# Fitting a nanobody to a helix and its neighboring strand

A helix lined with small, mostly nonpolar side chains offers a binder little to grip, and a charged strand beside it calls for quite different chemistry. A nanobody has to suit both at this site on a bacterial nuclear transport factor 2 family protein. All structures and outcomes here come from prediction, so real binding may differ.

The target sequence: MSIAVMLPVYLNQLSGGRTLNCCGLMHHDAEQYENGELFARGRNEALARQRSFREGITEFSASLLDSRIEGNSALLHVQYAWTAADGTRHCQPGIHLQRWEGRMIRREDFWVGEQYEARRSQYFPDPA

The starting nanobody: EVQLVESGGGLVQAGGSLRLSCVASGITIDDAILAWYRQPPGNERDWVATIYGNIKLYADSVKGRFTVSRDNAKNTLYLQMNSLEPEDTATYYCWDYKNDIWGQGTLVTVSS

The two are predicted to dock like this:
Amino acid sequence: MSIAVMLPVYLNQLSGGRTLNCCGLMHHDAEQYENGELFARGRNEALARQRSFREGITEFSASLLDSRIEGNSALLHVQYAWTAADGTRHCQPGIHLQRWEGRMIRREDFWVGEQYEARRSQYFPDPA
Amino acid sequence: EVQLVESGGGLVQAGGSLRLSCVASGITIDDAILAWYRQPPGNERDWVATIYGNIKLYADSVKGRFTVSRDNAKNTLYLQMNSLEPEDTATYYCWDYKNDIWGQGTLVTVSS
């Protein structure tokens, strides 16, 4: 019930580029892991890292390419794009695994860069 | 007063298709969080799909076979069901999150 409603709220914020608001749906002590390494311990650190990333970039977008929901877990296949401070355009796909507890995210693992393709193949394989 | 009225249920053979409609009144659906649920005979109500703005989410059991959509001009939510299986037999309900209002349901029976 909760994830079926709160995940769309989260994704609406994400697709609108409002990634700071996405952090508002994390539990205060939630953890994020990037490519298997601790990225943020707690909502406040996650928010600070998101602010730091968003500082100096423009034209940020996020598009949901695919998703799966099982119980209180969500798998998200997202395409990110932004313009860096030097004007370079970046496109970065990512895989997110979120564990929800009630109406908020308790843990999020995401894979980008070198680990993206392995996780994409694992969680969102191409049709045979 | 907010009301949701489902229609389009019926008897269909396995492998067939069916489109359910949910006509809303008392709300505007273009920014609403709306969902389809189903209740198989003798079982609990299960989530099927949610739509919110451009976001569409599906339960794994129906992904790739069912499509949720809306027509804002008709204030109507749809569930297109393809490749139906006997396990899809249930009463289907639409639900509005904000007002916590359910429709009366429409029965879908999928025969072998």
């Amino acid at each position: 019930m909760s994830i079926a409603v709160m995940l769309p709220v989260y994704l609406n914020q994400l697709s609108g580029g409002r990634t700071l608001n996405c952090c508002g749906l994390m539990h205060h002590d939630a953890e994020q892991y990037e490519n298997g390494e601790l990225f943020a311990r707690g909502r406040n650190e996650a928010l600070a890292r998101q602010r730091s990333f968003r500082e100096g970039i423009t034209e940020f977008s996020a598009s949901l390419l695919d998703s799966r929901i099982e119980g209180n877990s969500a798998l998200l296949h997202v395409q990110y794009a932004w313009t860096a401070a030097d004007g370079t355009r970046h496109c970065q796909p990512g895989i997110h695994l979120q564990r929800w507890e009630g109406r908020m995210i308790r843990r999020e693992d995401f894979w980008v860069g070198e680990q993206y393709e392995a996780r994409r193949s694992q969680y969102f394989p191409d049709p045979a | 007063e907010v009301q949701l009225v489902e229609s389009g249920g019926g008897l269909v053979q396995a492998g067939g298709s069916l489109r359910l409609s949910c006509v809303a009144s008392g709300i505007t659906i273009d920014d609403a969080i709306l969902a389809w649920y189903r209740q198989p005979p003798g079982n609990e109500r299960d989530w099927v799909a949610t739509i919110y703005g451009n976001i569409k989410l599906y339960a794994d059991s129906v992904k790739g076979r069912f499509t949720v959509s809306r027509d804002n001009a008709k204030n109507t939510l749809y569930l297109q069901m393809n490749s139906l299986e006997p396990e899809d037999t249930a009463t289907y309900y639409c639900w509005d999150y904000k007002n916590d209002i359910w429709g009366q349901g429409t029965l879908v029976t999928v025969s072998s």

Residues are numbered sequentially along each chain, without an antibody numbering scheme. The target's helix presents Ala4, Val5, Leu7, Pro8, Val9, Leu11 and Asn12. Its strand runs from Asp66 to Glu70, and its Arg103 lies in a loop. Every mutation is in the nanobody, and each trial is compared with the template, the best design up to that point.

## CDR2 and the helix face

What does p.Tyr52Phe do in CDR2? Predicted binding is essentially unchanged, so the template stays. Tyr52 rests against the target's Pro8, Val9 and Asn12, and phenylalanine meets the same residues. The two side chains differ only by a hydroxyl, which appears to contribute little here.

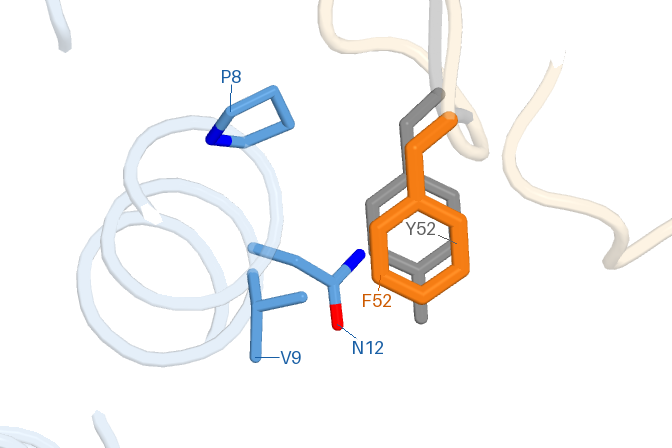
The p.Tyr52Phe mutation beside target Pro8, Val9 and Asn12, with the old side chain in gray, the new one in orange and target residues in blue. These views use one predicted model apiece and draw its polar contacts as dashes; only those that persist from model to model count as bonds in the text.

How does p.Tyr52Val fare at the same position? It too leaves predicted binding about where it was, and Tyr52 is retained. Valine still reaches the target's Pro8, Val9 and Asn12, suggesting that a compact nonpolar group can stand in for the ring. Elsewhere, the nanobody's Asp60 no longer sits close to the like-charged target Glu70, but this brings no evident gain.

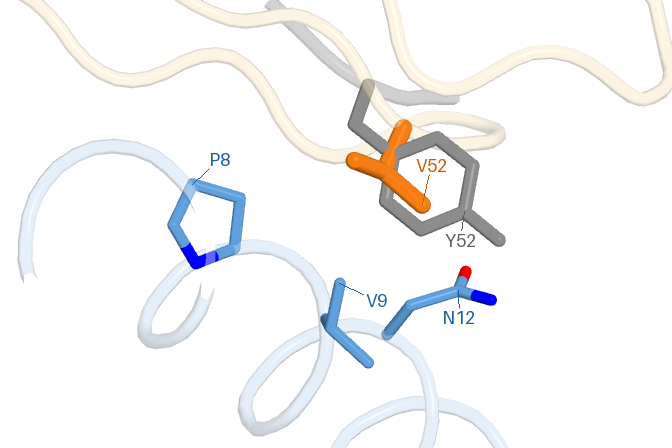
The p.Tyr52Val mutation with target Pro8, Val9 and Asn12.

What happens when p.Tyr52Trp is paired with p.Leu57Gly? The pair is predicted to weaken binding sharply and is dropped. In the template, Tyr52 covers the target's Pro8, Val9 and Asn12 while Leu57 covers Leu7, Pro8 and Leu11. The variant cannot be placed reliably on the target. Tryptophan may crowd the helix, or glycine may leave a nonpolar patch bare, but the trial cannot separate these possibilities.

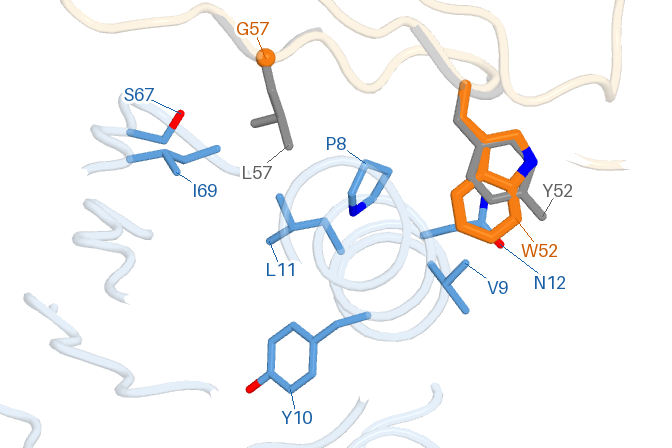
The p.Tyr52Trp and p.Leu57Gly variant laid onto the template's pose, near target residues including Pro8, Val9, Leu11 and Ile69.

What about p.Gly53Leu, one step along the loop? This mutation is predicted to strengthen binding, and it enters the template. Gly53 has no consistent contact with the target, whereas leucine just grazes the target's Asn12. So faint a contact is an incomplete explanation. Replacing glycine also restricts backbone freedom, which might help hold CDR2 in a useful shape.

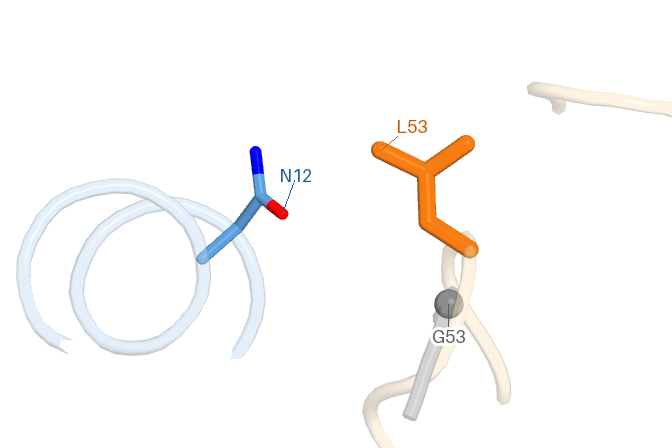
The p.Gly53Leu mutation with target Asn12.

How do p.Tyr52Met and p.Ile55Val work together? They are predicted to weaken binding greatly, and neither is kept. The template's Tyr52 and Ile55 share the target's Pro8 and Asn12, with Tyr52 also meeting Val9 and Ile55 meeting Leu11. No dependable binding arrangement emerges for the variant. Methionine is more flexible than a ring and valine is a carbon short of isoleucine, so either could loosen the fit.

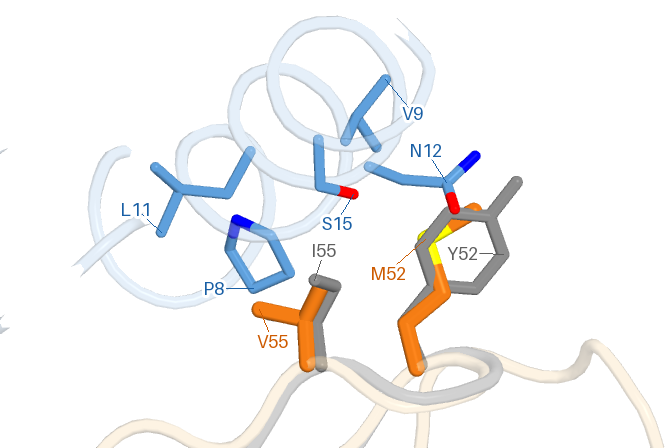
The p.Tyr52Met and p.Ile55Val mutations with target Pro8, Val9, Leu11, Asn12 and Ser15.

And p.Ile55Leu on its own? Predicted binding weakens severely, so Ile55 stays. Isoleucine lies against the target's Pro8, Leu11 and Asn12, but with leucine the position of the nanobody becomes uncertain. These residues have the same atoms and differ in where they branch. The likely lesson is that shape matters here, either for fitting the helix or for supporting the loop.

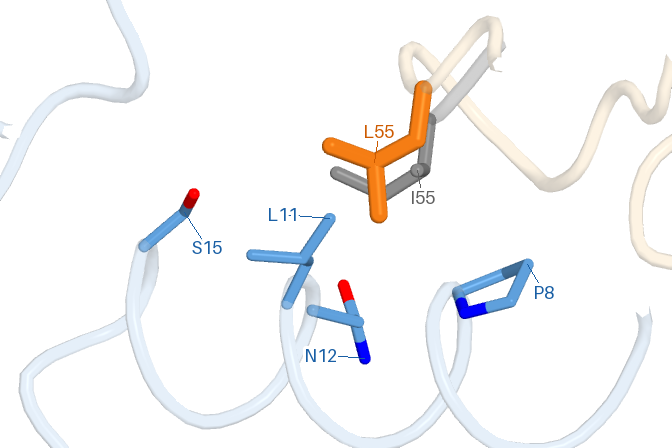
The p.Ile55Leu mutation with target Pro8, Leu11, Asn12 and Ser15.

## CDR1 and CDR2 around the helix

What follows from p.Asp30Ser in CDR1? It makes no appreciable difference to predicted binding and is not carried forward. Neither aspartate nor serine has a lasting contact with the target, which is consistent with the negative charge at this position mattering little.

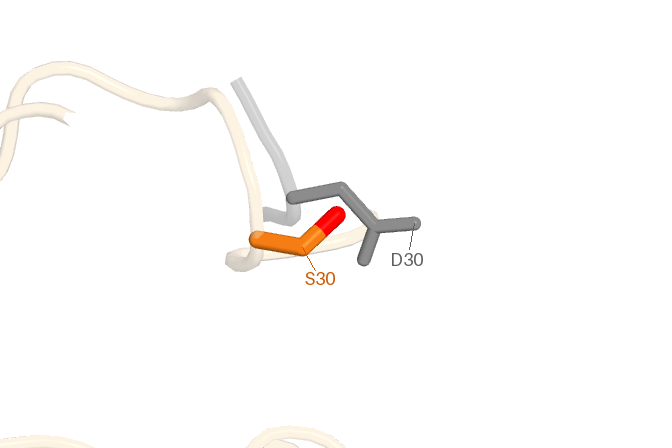
The p.Asp30Ser mutation, with no target residue near enough to be drawn.

What does the nearby p.Ala32Leu bring? It is predicted to strengthen binding and joins Leu53 in the template. Neither the old nor the new side chain touches the target consistently, so the contacts do not explain the gain. A larger nonpolar residue might support the loops from within the nanobody, though that is conjecture.

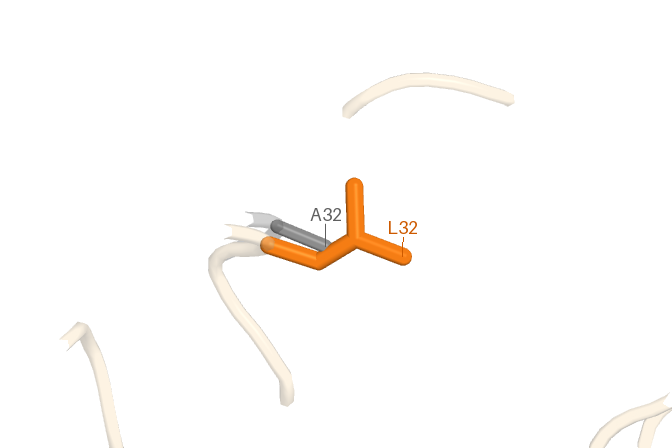
The p.Ala32Leu mutation, with no target residue within drawing range.

Back in CDR2, what comes of p.Tyr52Leu with p.Ile55Trp? The combination is predicted to weaken binding substantially and is set aside. Tyr52 meets the target's Pro8, Val9 and Asn12, and Ile55 now meets Pro8 and Leu11, while the variant has no trustworthy placement. A bulky indole is a plausible problem where even leucine is poorly tolerated, but the change at position 52 may contribute too.

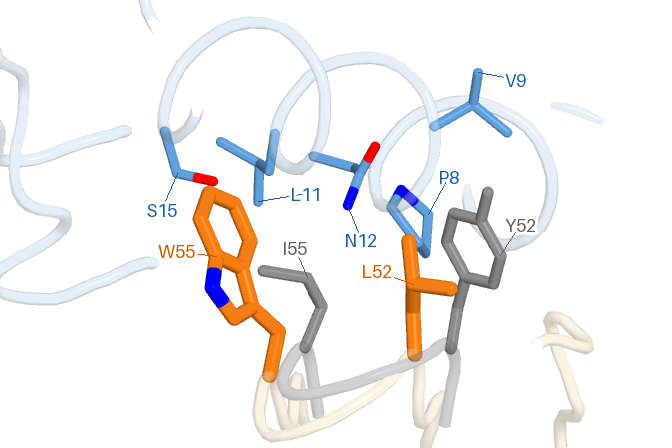
The p.Tyr52Leu and p.Ile55Trp mutations with target Pro8, Val9, Leu11, Asn12 and Ser15.

How does CDR1 respond to p.Ile33Leu? The swap is predicted to weaken binding, and the template keeps Ile33. Isoleucine sits against the target's Val5, and leucine preserves that contact while also reaching Pro8. Touching more of the target is therefore no guarantee of improvement. The contacts leave the loss unexplained, although isoleucine's branch near the backbone may suit the local structure better.

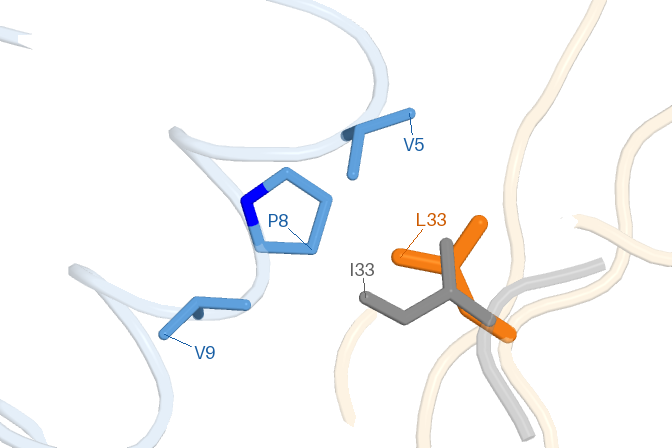
The p.Ile33Leu mutation with target Val5, Pro8 and Val9.

## The helix and its flanking residues

What is the effect of p.Tyr52Ile together with p.Tyr97Trp in CDR3? Predicted binding becomes much weaker, and the template is unchanged. Alongside Tyr52's contacts on the helix, Tyr97 leans on the target's Val5 and hydrogen-bonds to its Arg103. The variant yields no reliable complex. Since valine is tolerated at position 52, suspicion falls on tryptophan, which is larger than tyrosine and lacks its hydroxyl, but neither mutation is tested alone.

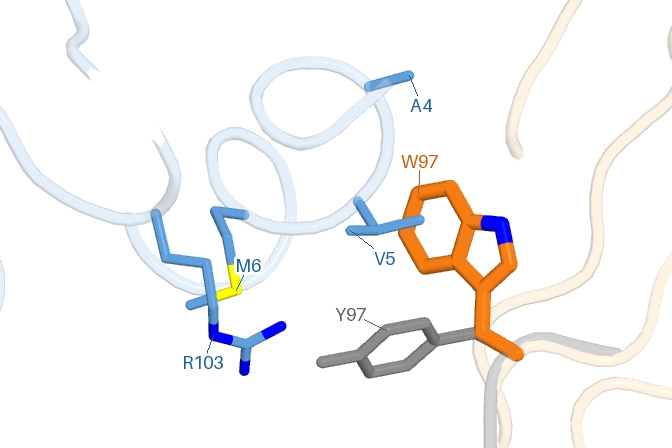
The p.Tyr97Trp mutation near target Ala4, Val5, Met6 and Arg103, with the variant laid onto the template's pose.

What does p.Leu57Phe change in CDR2? It is predicted to weaken binding markedly and is discarded. By now Leu57 bridges the target's helix and strand, touching Leu7, Pro8, Leu11 and Ile69. With phenylalanine, the nanobody no longer docks convincingly. A broad, rigid ring probably fits this nonpolar recess less well than a branched aliphatic side chain.

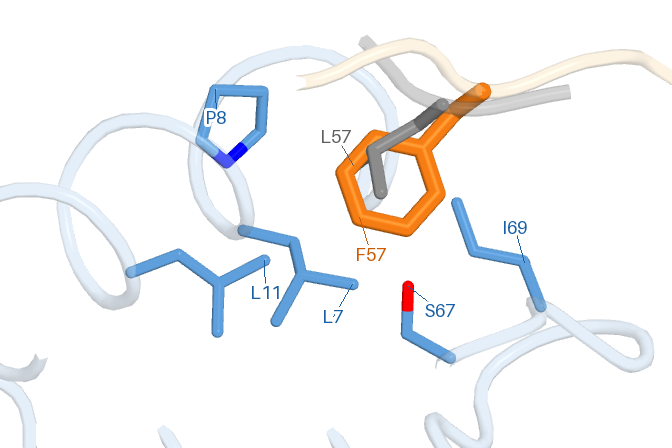
The p.Leu57Phe mutation with target Leu7, Pro8, Leu11, Ser67 and Ile69.

Where does p.Tyr52Gly lead? It leads to far weaker predicted binding, so Tyr52 remains. Glycine has no side chain to lay over the target's Pro8, Val9 and Asn12, and the modelled placement becomes unreliable. Taken with the phenylalanine and valine trials, this suggests that the position needs some nonpolar bulk, though not necessarily a ring. Added loop flexibility could also play a part.

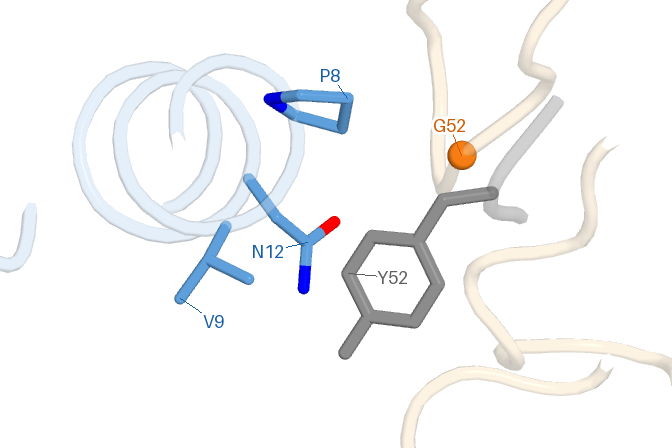
The p.Tyr52Gly mutation with target Pro8, Val9 and Asn12.

How about p.Leu57Met? This mutation is predicted to weaken binding considerably and is left out. Methionine keeps leucine's contacts with the target's Leu7, Pro8 and Ile69 but loses Leu11. Its flexible, unbranched chain may fill the recess less completely. Phenylalanine and methionine are both hydrophobic, so their results point to a preference for leucine's particular shape.

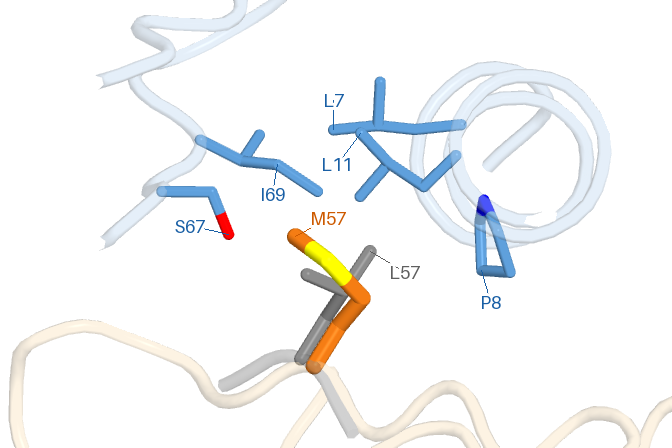
The p.Leu57Met mutation with target Leu7, Pro8, Leu11, Ser67 and Ile69.

What do p.Thr50Ser and p.Tyr52Thr do as a pair in CDR2? Together they are predicted to weaken binding by a wide margin, and both are dropped. Thr50 hydrogen-bonds to the backbone of the target's Ala4, whereas serine only brushes Ala4 and Pro8. Thr52 keeps Pro8 and forms a hydrogen bond to Asn12, but gives up Val9.

The changes spread to other nanobody residues: Ile33 moves from the target's Val5 to Pro8, Ile55 loses Pro8, and Leu57 loses Ile69. The whole interface seems to shift, and the new hydrogen bond does not compensate. Neither mutation can be singled out as the cause.

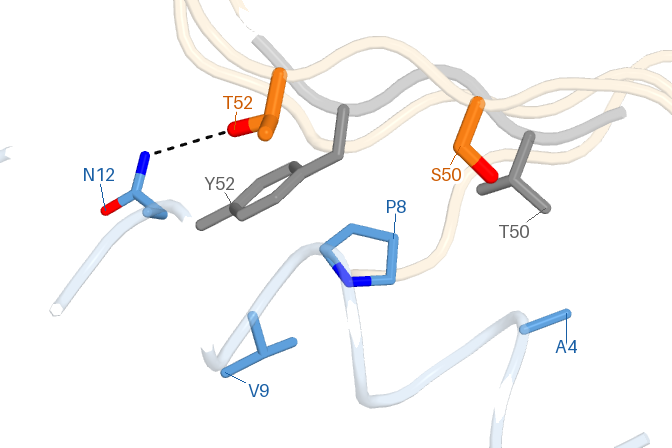
The p.Thr50Ser and p.Tyr52Thr mutations with target Ala4, Pro8, Val9 and Asn12.

What happens in CDR3 with p.Tyr97Phe? Predicted binding weakens steeply, and Tyr97 is retained. Phenylalanine still touches the target's Val5 and Arg103, but it cannot make tyrosine's hydrogen bond to the arginine. The salt bridge between nanobody Asp60 and target Arg68 also disappears. The hydroxyl that seems dispensable at position 52 has a polar partner here, and may help set the orientation of the whole nanobody.

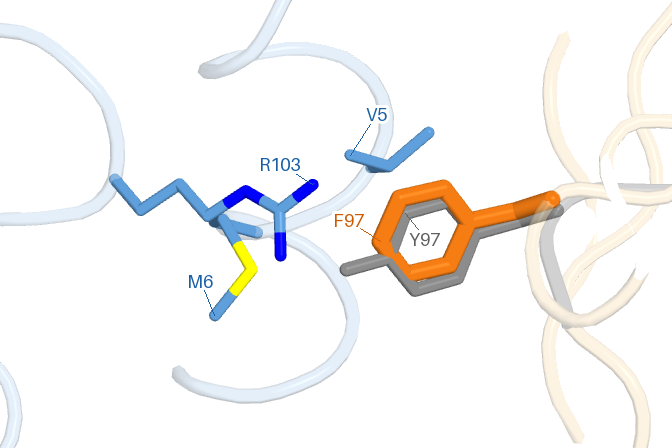
The p.Tyr97Phe mutation with target Val5, Met6 and Arg103.

What results from p.Asp31Asn in CDR1 with p.Tyr58Ile in CDR2? The pair is predicted to strengthen binding, and both mutations enter the template. Position 31 has no stable target contact before or after. Tyr58 has none either, while Ile58 lightly touches the target's Ile69.

The clearer changes are in the nanobody's framework. Asp60 and Lys63 now rest against the target's Arg68, and Asp60 forms a backbone-to-backbone hydrogen bond with Ile69. A closer fit along the strand could explain the gain, though the credit cannot be divided between the mutations.

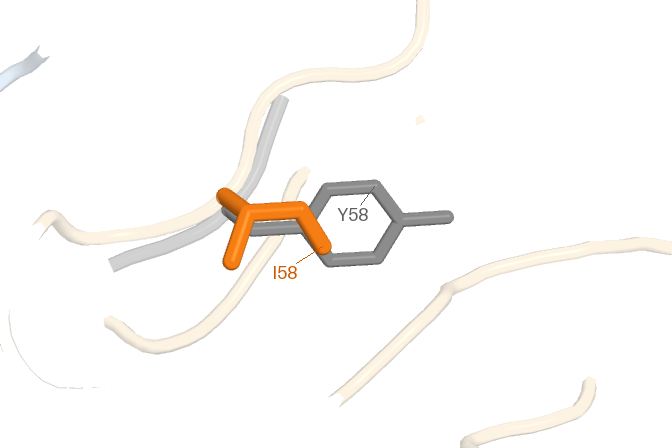
The p.Tyr58Ile mutation, with no target residue close enough to be drawn.

## The interface as a whole

The best design carries p.Asp31Asn, p.Ala32Leu, p.Gly53Leu and p.Tyr58Ile. It is predicted to bind far more strongly than the starting nanobody, and its interface is modelled with confidence.

Its sequence: EVQLVESGGGLVQAGGSLRLSCVASGITIDNLILAWYRQPPGNERDWVATIYLNIKLIADSVKGRFTVSRDNAKNTLYLQMNSLEPEDTATYYCWDYKNDIWGQGTLVTVSS

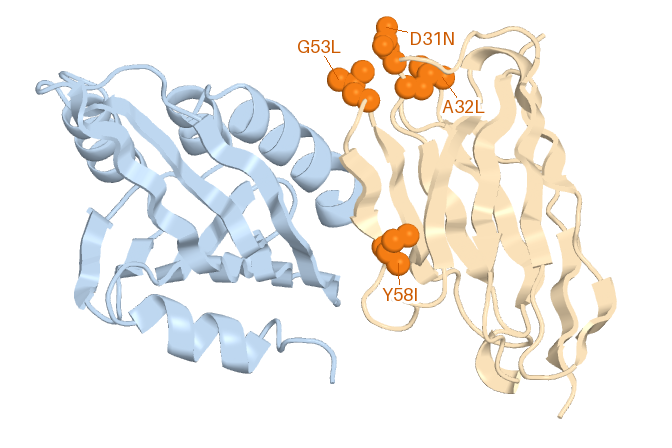
The final complex, with the target in pale blue, the nanobody in pale orange and side chains that differ from the start as orange spheres.

The predictions favor a closely fitted nonpolar surface over the target's helix. The nanobody's Ile33 suits target Val5, its Ile55 suits Pro8 and Leu11, and its Leu57 spans the helix and Ile69. Position 52 is more accommodating, accepting tyrosine, phenylalanine or valine. The nanobody's Trp47 and Trp95 add nonpolar contacts, although no trial tests them.

Polar groups sit where the target offers a partner. The nanobody's Tyr97 hydroxyl is strongly favored beside target Arg103, and its Thr50 bonds to the Ala4 backbone. Along the strand, nanobody Asp60 and Lys63 form salt bridges with target Arg68 and Asp66, respectively. Those charges are never varied, and Asp60 remains near the like-charged Glu70.

The predictions argue against glycine at 52, leucine at 33 or 55, phenylalanine or methionine at 57, and removing the hydroxyl at 97. They favor preserving these central contacts and making changes around them, as with Leu32, Leu53 and the Asn31 and Ile58 pair, which barely reach the target if at all.